# Shaping a minibinder for the N-acyltransferase YncA

The starting design is a helical, 63-residue minibinder that lies across strands, loops and a helix of its target, the N-acyltransferase YncA from Alphaproteobacteria. Every structure here is a computed model, and every binding outcome is a prediction rather than a measurement.

Target sequence: MTVILRRAEGADAPAIADLHGEIVETSLATFTTDRRPLSTWRELIETERRVLVATAAAEAEATDAAEAFLGFAAISGFRSGPGYAQTGELSIYLTKAAQGCGTGRKLLAELENLARDEGLHVLVAAISSANPAAEAFHTACGYRVVGRLPEVGLKWGRWLDLVLMQKNLRERGTA

Starting design: SEADDAVARLLDENPDLSGQKRRAIMLGTRADQKKALEELQARLGGRFTLKQIFPAALKYFQR

The predicted pose of the binder on its target:
């Protein structure tokens, strides 16, 4: 199977919404409990243009090949205000089938390239304490823990800490 | 494969082209990808199909 990385398009919104919504409804990896509407996902994908997808093709065909959705990654604003304009917040979500195969590392690396192209200096990951695999994943990708906010999340009666990790992006030339 | 080697040689020898095609193939839409692959195909003298060029380009840029 060939892993394809590319910019998300409006047609990807259903797969993105389904993956994110399932994680929201079934896990403590997110603090929210409500699915984001499909229309909101489509708008974000089309207007912000900071969403990448990973897919797999059974054969390496340039078009029309059946592609299995593997996951997505996105950059959002870290905080409002012009002094924060060079800092982004990342999120990354993979299907269970895509976990443990190096797909997440490839997808995050390309998200970092998108961030560099847009002039971002720092990416921040905000990770639920209930998701230690995410902390380990980001550590392996060169992120470091910079803070822990105890008990700032509450989901299904459980208090959760927010683990803040960040990576300073370095420009690797103008390739 | 021969396509892998040909694509890699073309991109190694042409850094400006490589940068442009990387952005289109790794960060672009499906339409951007297709246009970039057709341009690579033309630069390679039509020796390879898009089916051969796409995995070669992915291999090159994902390393």
């Amino acid at each position: 199977m060939t892993v394809i990385l590319r910019r998300a398009e409006g047609a990807d919104a259903p797969a993105i919404a389904d993956l994110h919504g399932e994680i929201v409804e079934t896990s403590l990896a997110t603090f929210t409990t409500d699915r984001r509407p499909l229309s909101t996902w489509r708008e974000l994908i089309e207007t912000e243009r900071r969403v990448l997808v990973a897919t797999a093709a059974a054969e390496a065909e340039a078009t029309d090949a059946a592609e299995a959705f593997l996951g997505f990654a996105a950059i959002s604003g870290f905080r409002s205000g012009p002094g924060y304009a060079q800092t982004g917040e990342l999120s990354i979500y993979l299907t269970k089938a895509a976990q443990g195969c190096g797909t997440g590392r490839k997808l995050l690396a390309e998200l970092e390239n998108l961030a560099r192209d847009e002039g971002l200096h720092v990416l921040v990951a905000a990770i639920s304490s209930a998701n230690p695999a995410a902390e380990a994943f980001h550590t392996a990708c060169g992120y470091r823990v910079v803070g822990r906010l105890p008990e700032v999340g509450l989901k299904w009666g459980r208090w959760l800490d927010l683990v803040l990790m960040q990576k300073n992006l370095r420009e690797r030339g103008t390739a | 494969s021969e396509a892998d080697d040909a694509v890699a040689r073309l991109l190694d020898e042409n850094p400006d082209l490589s940068g442009q095609k990387r952005r289109a193939i790794m960060l672009g839409t499906r339409a951007d990808q297709k246009k970039a692959l057709e341009e690579l195909q033309a630069r390679l003298g039509g020796r390879f199909t898009l089916k051969q060029i796409f995995p070669a380009a992915l291999k090159y840029f994902q390393r």

Target residues are always marked as such; all others are the binder's. In helix 2, R22 forms a salt bridge with target E110, M26 rests against target L5 and E110, and L27 nestles among target L52, E110, N113 and L114. In the following loop, G28 makes a backbone-to-backbone hydrogen bond with target R7. From helix 3, R30 pairs with target E67 and Q33 hydrogen-bonds to the backbone of target L5. Helix 4 sets F54 against target I4 and A62.

## The binder's loops and neighboring helices

Should I expect F54S with Q62M to leave binding intact, or change it? Change it, much for the worse: the model finds no reliable placement, and the starting design remains the baseline. Serine removes the ring covering target I4 and A62, while methionine lacks the amide of Q62, which hydrogen-bonds to target K106 and the backbone of target V3. Either loss could be responsible.

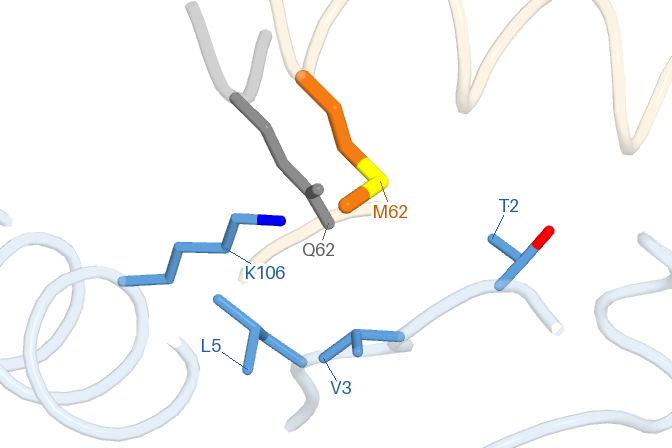
Q62M is shown near target V3, L5 and K106, with the old side chain gray, the new one orange and target residues blue. The close-ups each come from a single predicted structure, whose polar contacts are dashed; the text follows the consensus of the predictions, so the two can differ.

Is the G28K, F61Y variant predicted to be a stronger binder than the baseline? No, far weaker, with no convincing docked arrangement, so it is dropped. F61, in helix 4, has no lasting target contact, whereas G28 bonds to the backbone of target R7. Lysine may distort a loop shape that glycine permits, though this trial cannot separate the mutations.

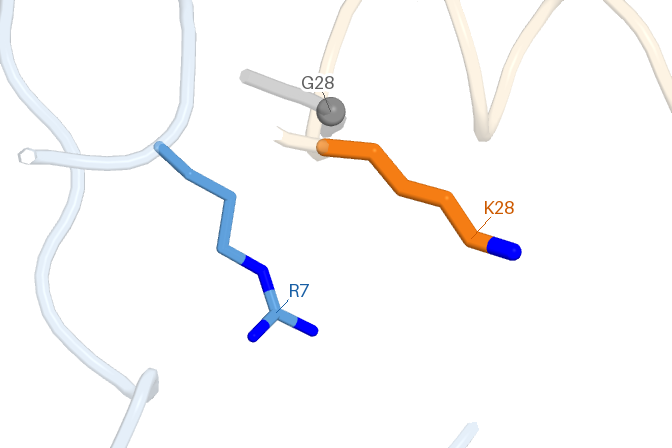
G28K is shown beside target R7.

Is L27Q with L37I a predicted upgrade for binding? Yes, a large one, and it becomes the baseline. Q27 gives up leucine's contacts with target R7, L52 and N113, but stays against target E110 and L114 and adds a hydrogen bond to that glutamate. An amide plausibly suits this partly acidic surface better than a hydrocarbon. Position 37, in helix 3, only grazes target A62 before and after.

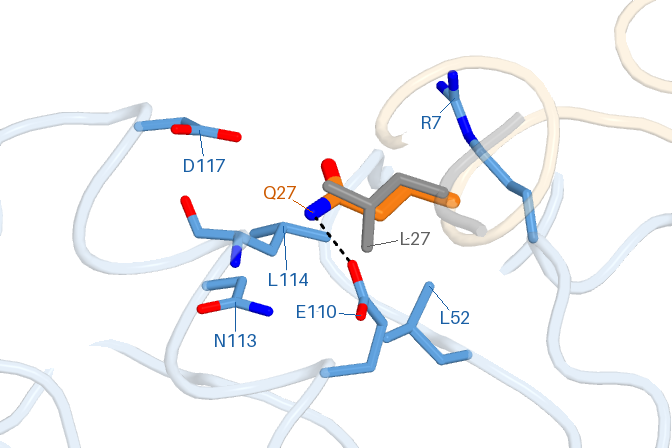
L27Q is shown among target L52, E110, N113 and L114.

True or false: would S18A with I37L cost the binder some predicted binding? False; it is about the same, and the baseline is kept. Position 18, in helix 2, makes no regular contact either way. L37 loses the faint touch on target A62, and Q62 loses its hydrogen bond to target K106. Since restoring leucine matters so little here, L27Q probably accounts for the previous gain.

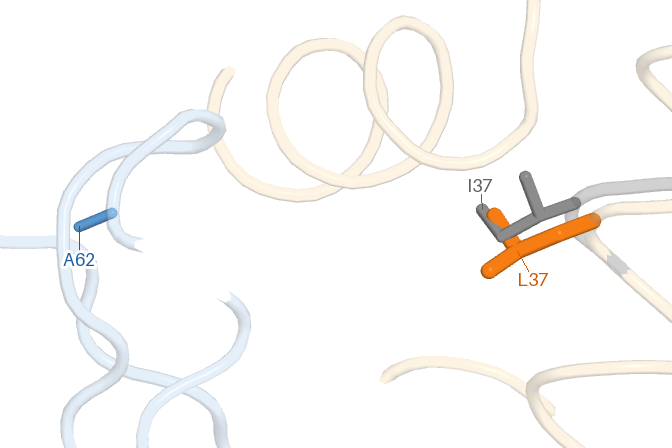
I37L is shown near target A62.

## The arginines and helix 4

True or false: relative to the baseline, would R22M with R30E favor binding in the model? False; the pair strongly disfavors it, leaves the placement uncertain and is discarded. The mutations remove the positive charges that pair with target E110 and E67. Glutamate at position 30 could also repel target E67.

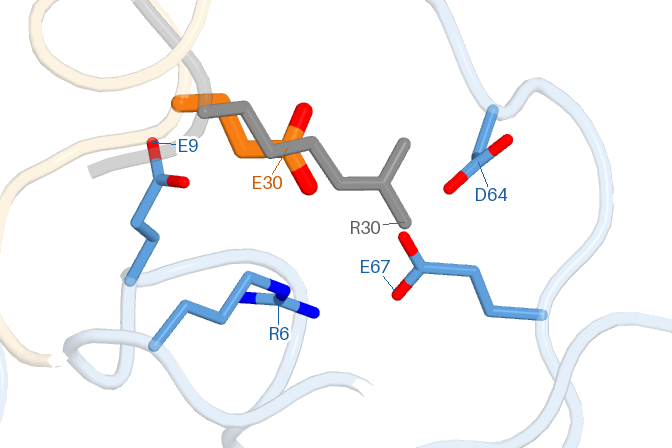
R30E, laid onto the earlier design's pose, is shown with target R6, E9 and E67.

Is T29E with F54V predicted to compromise recognition of the target? Yes, severely; no dependable complex emerges, and the baseline stands. Loop residue T29 leans on target E9, so a glutamate there would bring like charges together. Valine may also be too short to replace F54 against target I4, E61 and A62.

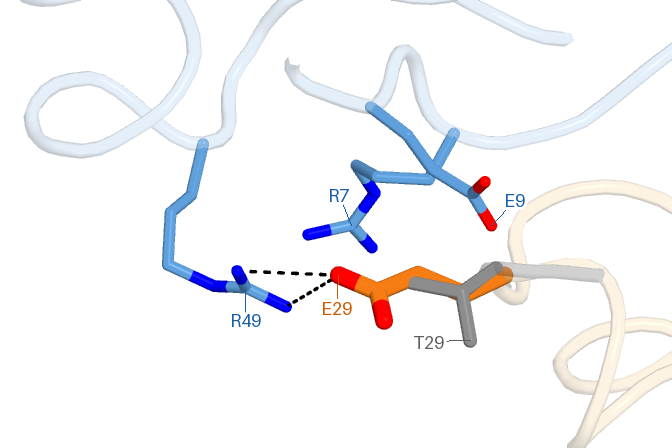
T29E is shown with target R7, E9 and R49.

Should I expect R30H with Q62M to preserve binding, or change it? Change it, greatly for the worse, so neither mutation is kept. The model cannot settle on a pose. Histidine is shorter than arginine and mostly neutral, probably a poor partner for target E67, while methionine cannot reproduce the hydrogen bonding of Q62 to target V3 and K106.

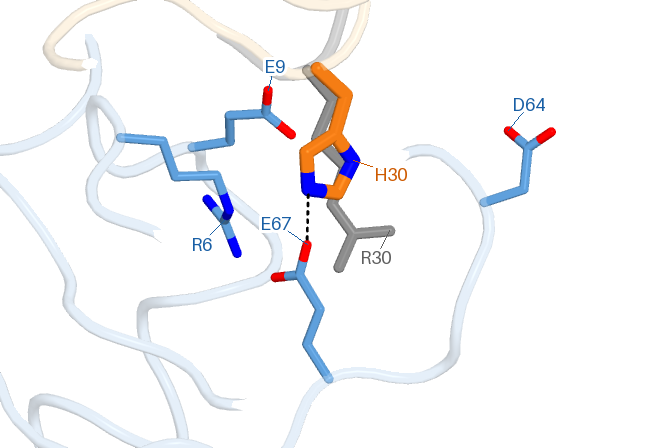
R30H is shown near target R6, E9 and E67.

Is the L50M, L58F variant a stronger binder in the model? No, weaker, and it is set aside. Within helix 4, position 50 makes no steady contact either way. F58 presses against target I4 and L5, where leucine only skims the surface, but Q62 loses its hydrogen bonds to target V3 and K106. The larger ring may gain packing at its neighbor's expense.

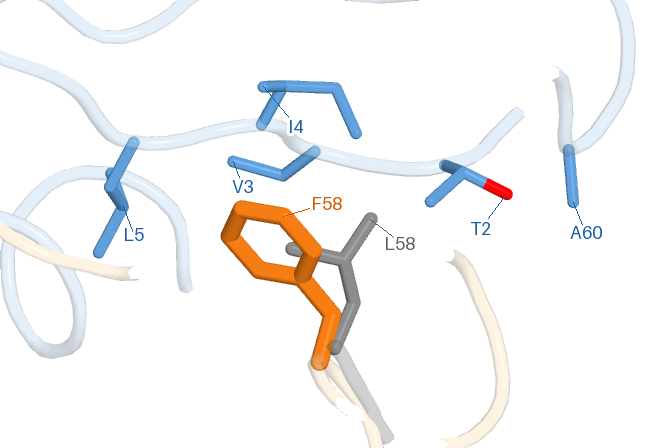
L58F is shown beside target V3, I4 and L5.

Is R22E with R23Q an upgrade for predicted binding? No, it's a steep downgrade without a trustworthy pose, and the baseline holds. In helix 2, R22 pairs with target E110 and R23 brushes target D117. Reversing one charge and removing the other probably makes this helix a poor match for the acidic patch.

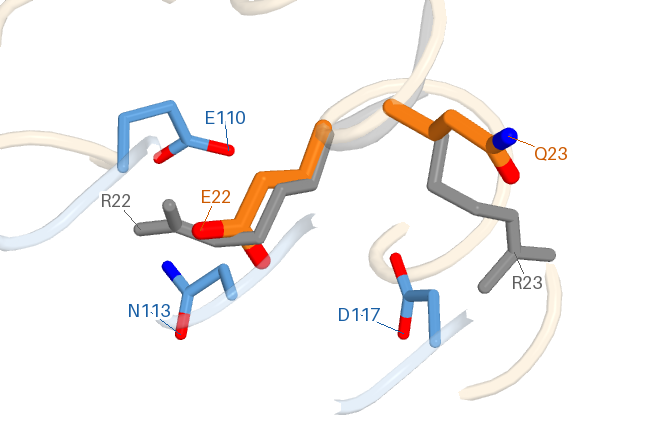
R22E and R23Q, laid onto the earlier design's pose, are shown with target E110, N113 and D117.

## Helix 2 and the rim of the interface

True or false: would M26N with P55M cost some predicted binding? False; the variant gains binding and becomes the baseline. N26 keeps methionine's contacts with target L5 and E110, adding a hydrogen bond to target E110 and a backbone-to-backbone bond with target R6. In helix 4, position 55 trades target A60 for target T2. Elsewhere, R23 settles against target D117 and L58 against target T2, while K51 loses its packing with target E61 and Q62 its bond to target K106. Either mutation could supply the gain.

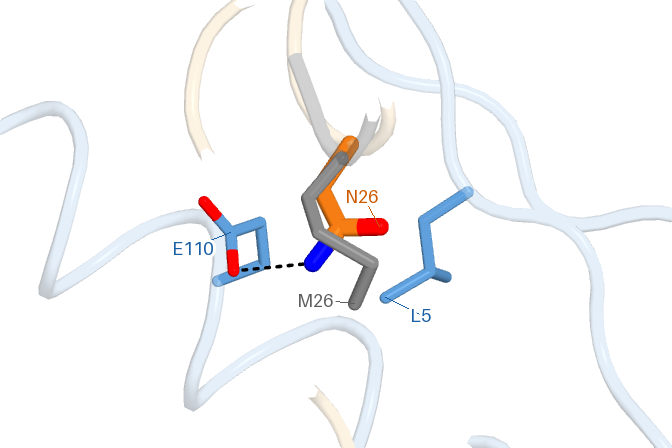
M26N is shown with target L5 and E110.

True or false: would R22N with K51Y favor modeled binding over the baseline? False; the pair heavily disfavors it, yields no credible docking and is dropped. R22 now bridges to both target E110 and D117, which a short, neutral asparagine is unlikely to match. K51, in helix 4, only skims target E59 and E61, although its replacement may contribute.

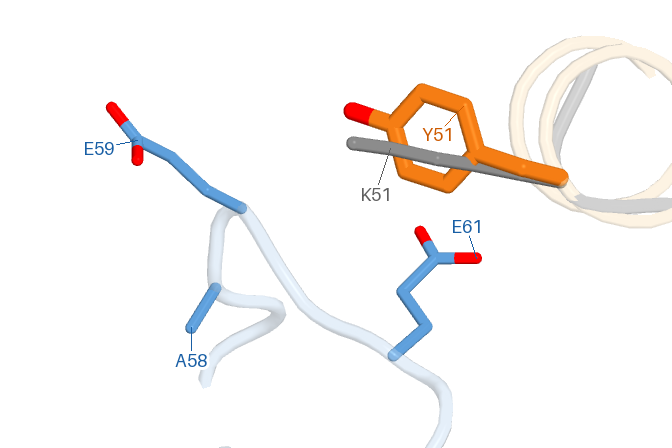
K51Y, laid onto the earlier design's pose, is shown near target A58, E59 and E61.

Does K34R with R43L compromise predicted recognition? No, recognition is essentially unaffected, and the baseline stays. Neither helix 3 position holds a steady target contact before or after, which probably explains why even removing a charge is tolerated.

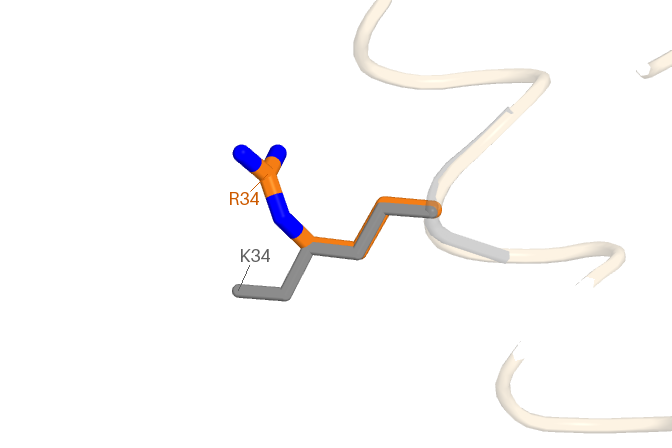
K34R is shown with no target residue close enough to draw.

Should I expect Q27I with T29S to leave binding intact, or alter it? Alter it, sharply for the worse, so the pair is discarded. Isoleucine contacts target L52, E110 and L114 but forfeits glutamine's hydrogen bonds, which in this baseline reach target E110 and D117. Serine loosens the contact with target E9, and N26 loses its hold on target L5 and R6. New contacts, including a salt bridge from R23 to target D117, apparently cannot compensate.

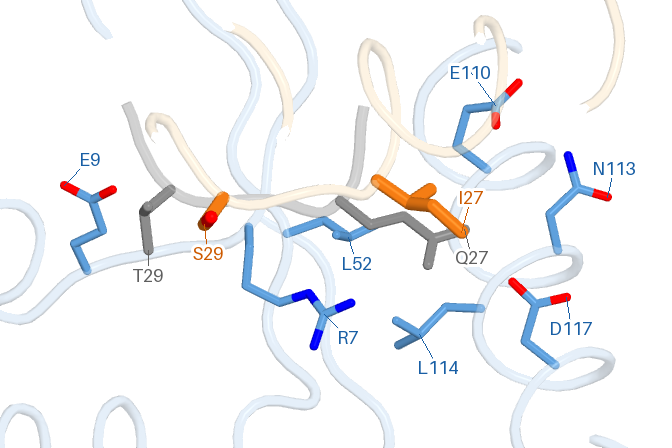
Q27I and T29S are shown with target E9, L52, E110 and D117.

Is the N26Y, Q27Y variant expected to bind more strongly than the baseline? No, far more weakly, with no well-defined pose, and it is not kept. Both original amides hydrogen-bond to target E110. Adjacent tyrosines are probably too bulky to fit there and preserve those bonds.

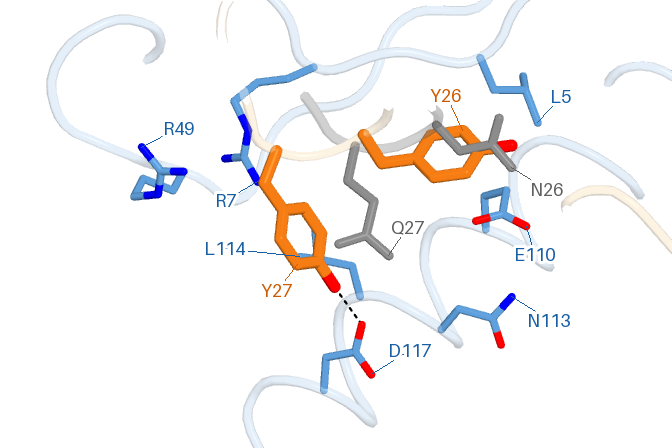
N26Y and Q27Y are shown among target L5, R7, E110 and L114.

Is Q27A with K51Y a computed upgrade for binding? No, it's a major downgrade, and the baseline remains. Alanine loses the hydrogen bonds to target E110 and D117 and makes only glancing contacts, while N26 loses its backbone bond with target R6. Y51 scarcely reaches target A60. Stripping away the amide is a plausible cause, but K51Y may share the blame.

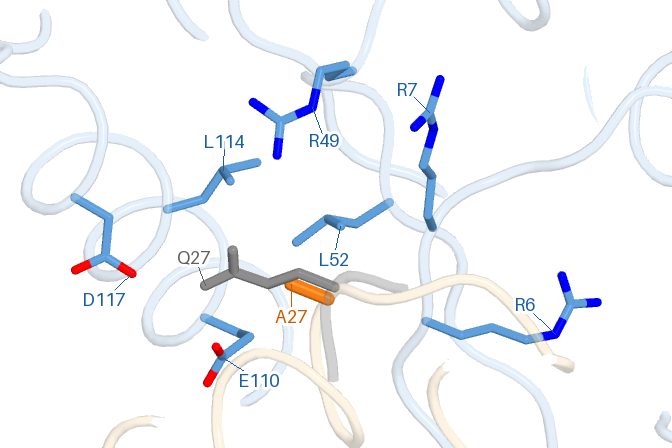
Q27A is shown near target R7, L52, E110 and D117.

## The C-terminal loop and the charged contacts

True or false: would A24G with Q62N sacrifice some predicted binding? False; binding improves, and this becomes the baseline. Position 24, in helix 2, has no persistent target contact in either form. N62 gives up glutamine's hydrogen bond to target V3 and only brushes target V3, L5 and K106, while R22 gains packing against target E110. These contacts do not readily explain the improvement.

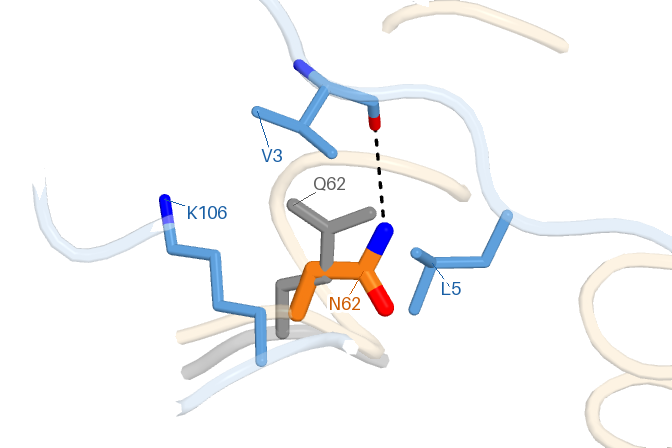
Q62N is shown with target V3, L5 and K106.

True or false: relative to the baseline, would R30K with F54D favor predicted binding? False; the pair strongly disfavors it, gives no secure placement and is rejected. Lysine keeps the charge but may not match arginine's fit against target R6 and E67. Aspartate replaces the ring on hydrophobic target I4 with a charge, which could be costly by itself.

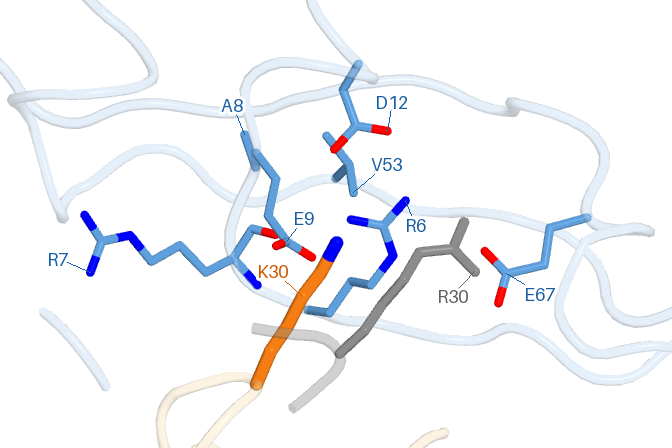
R30K, laid onto the earlier design's pose, is shown with target R6, E9 and E67.

Does R22H with N26L compromise recognition in the model? Yes, badly, so the baseline is unchanged. H22 hydrogen-bonds to target E110 but loses arginine's salt bridges to target E110 and D117. L26 still touches target E110, without asparagine's hydrogen bonds, and R23 loses its packing against target D117. The acidic patch seems to need more than nonpolar contact and a mostly neutral donor.

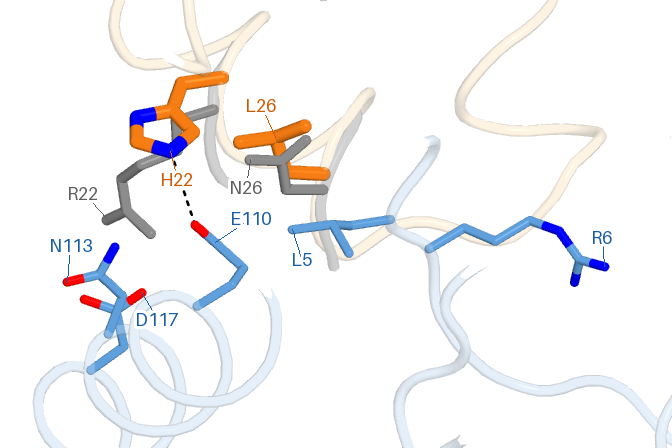
R22H and N26L are shown with target L5, R6, E110 and D117.

## The whole interface

The best design carries A24G, M26N, L27Q, L37I, P55M and Q62N. It has a confidently modeled interface and is predicted to bind far better than the start.

Final design: SEADDAVARLLDENPDLSGQKRRGINQGTRADQKKAIEELQARLGGRFTLKQIFMAALKYFNR

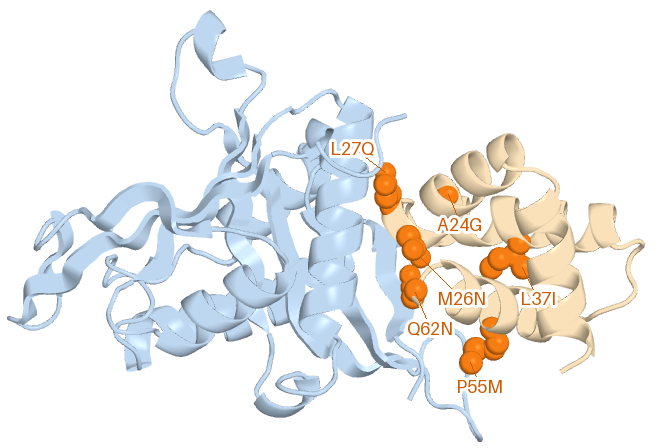
The final complex shows the target in pale blue and the binder in pale orange, with side chains that differ from the start as orange spheres.

The predictions favor a binder that meets target E110 and D117 with positive charge and hydrogen-bond donors: arginine at 22, supported by R23, with asparagine at 26 and glutamine at 27. They also favor keeping G28 and T29 along target R7 and E9, R30 reaching target E67, and the aromatic F54 on target I4. M55 and L58 add nonpolar contact near the target's N-terminus, while Q33, never varied, bonds to the target's backbone.

The predictions argue against removing or reversing the charges at 22 and 30, placing nonpolar or aromatic side chains at 26 and 27, adding charge at 28 or 29, shrinking 54 or enlarging 58. Positions with little contact, such as 18, 34, 37 and 43, appear more forgiving. Because every trial pairs mutations, these single-position preferences remain inferences.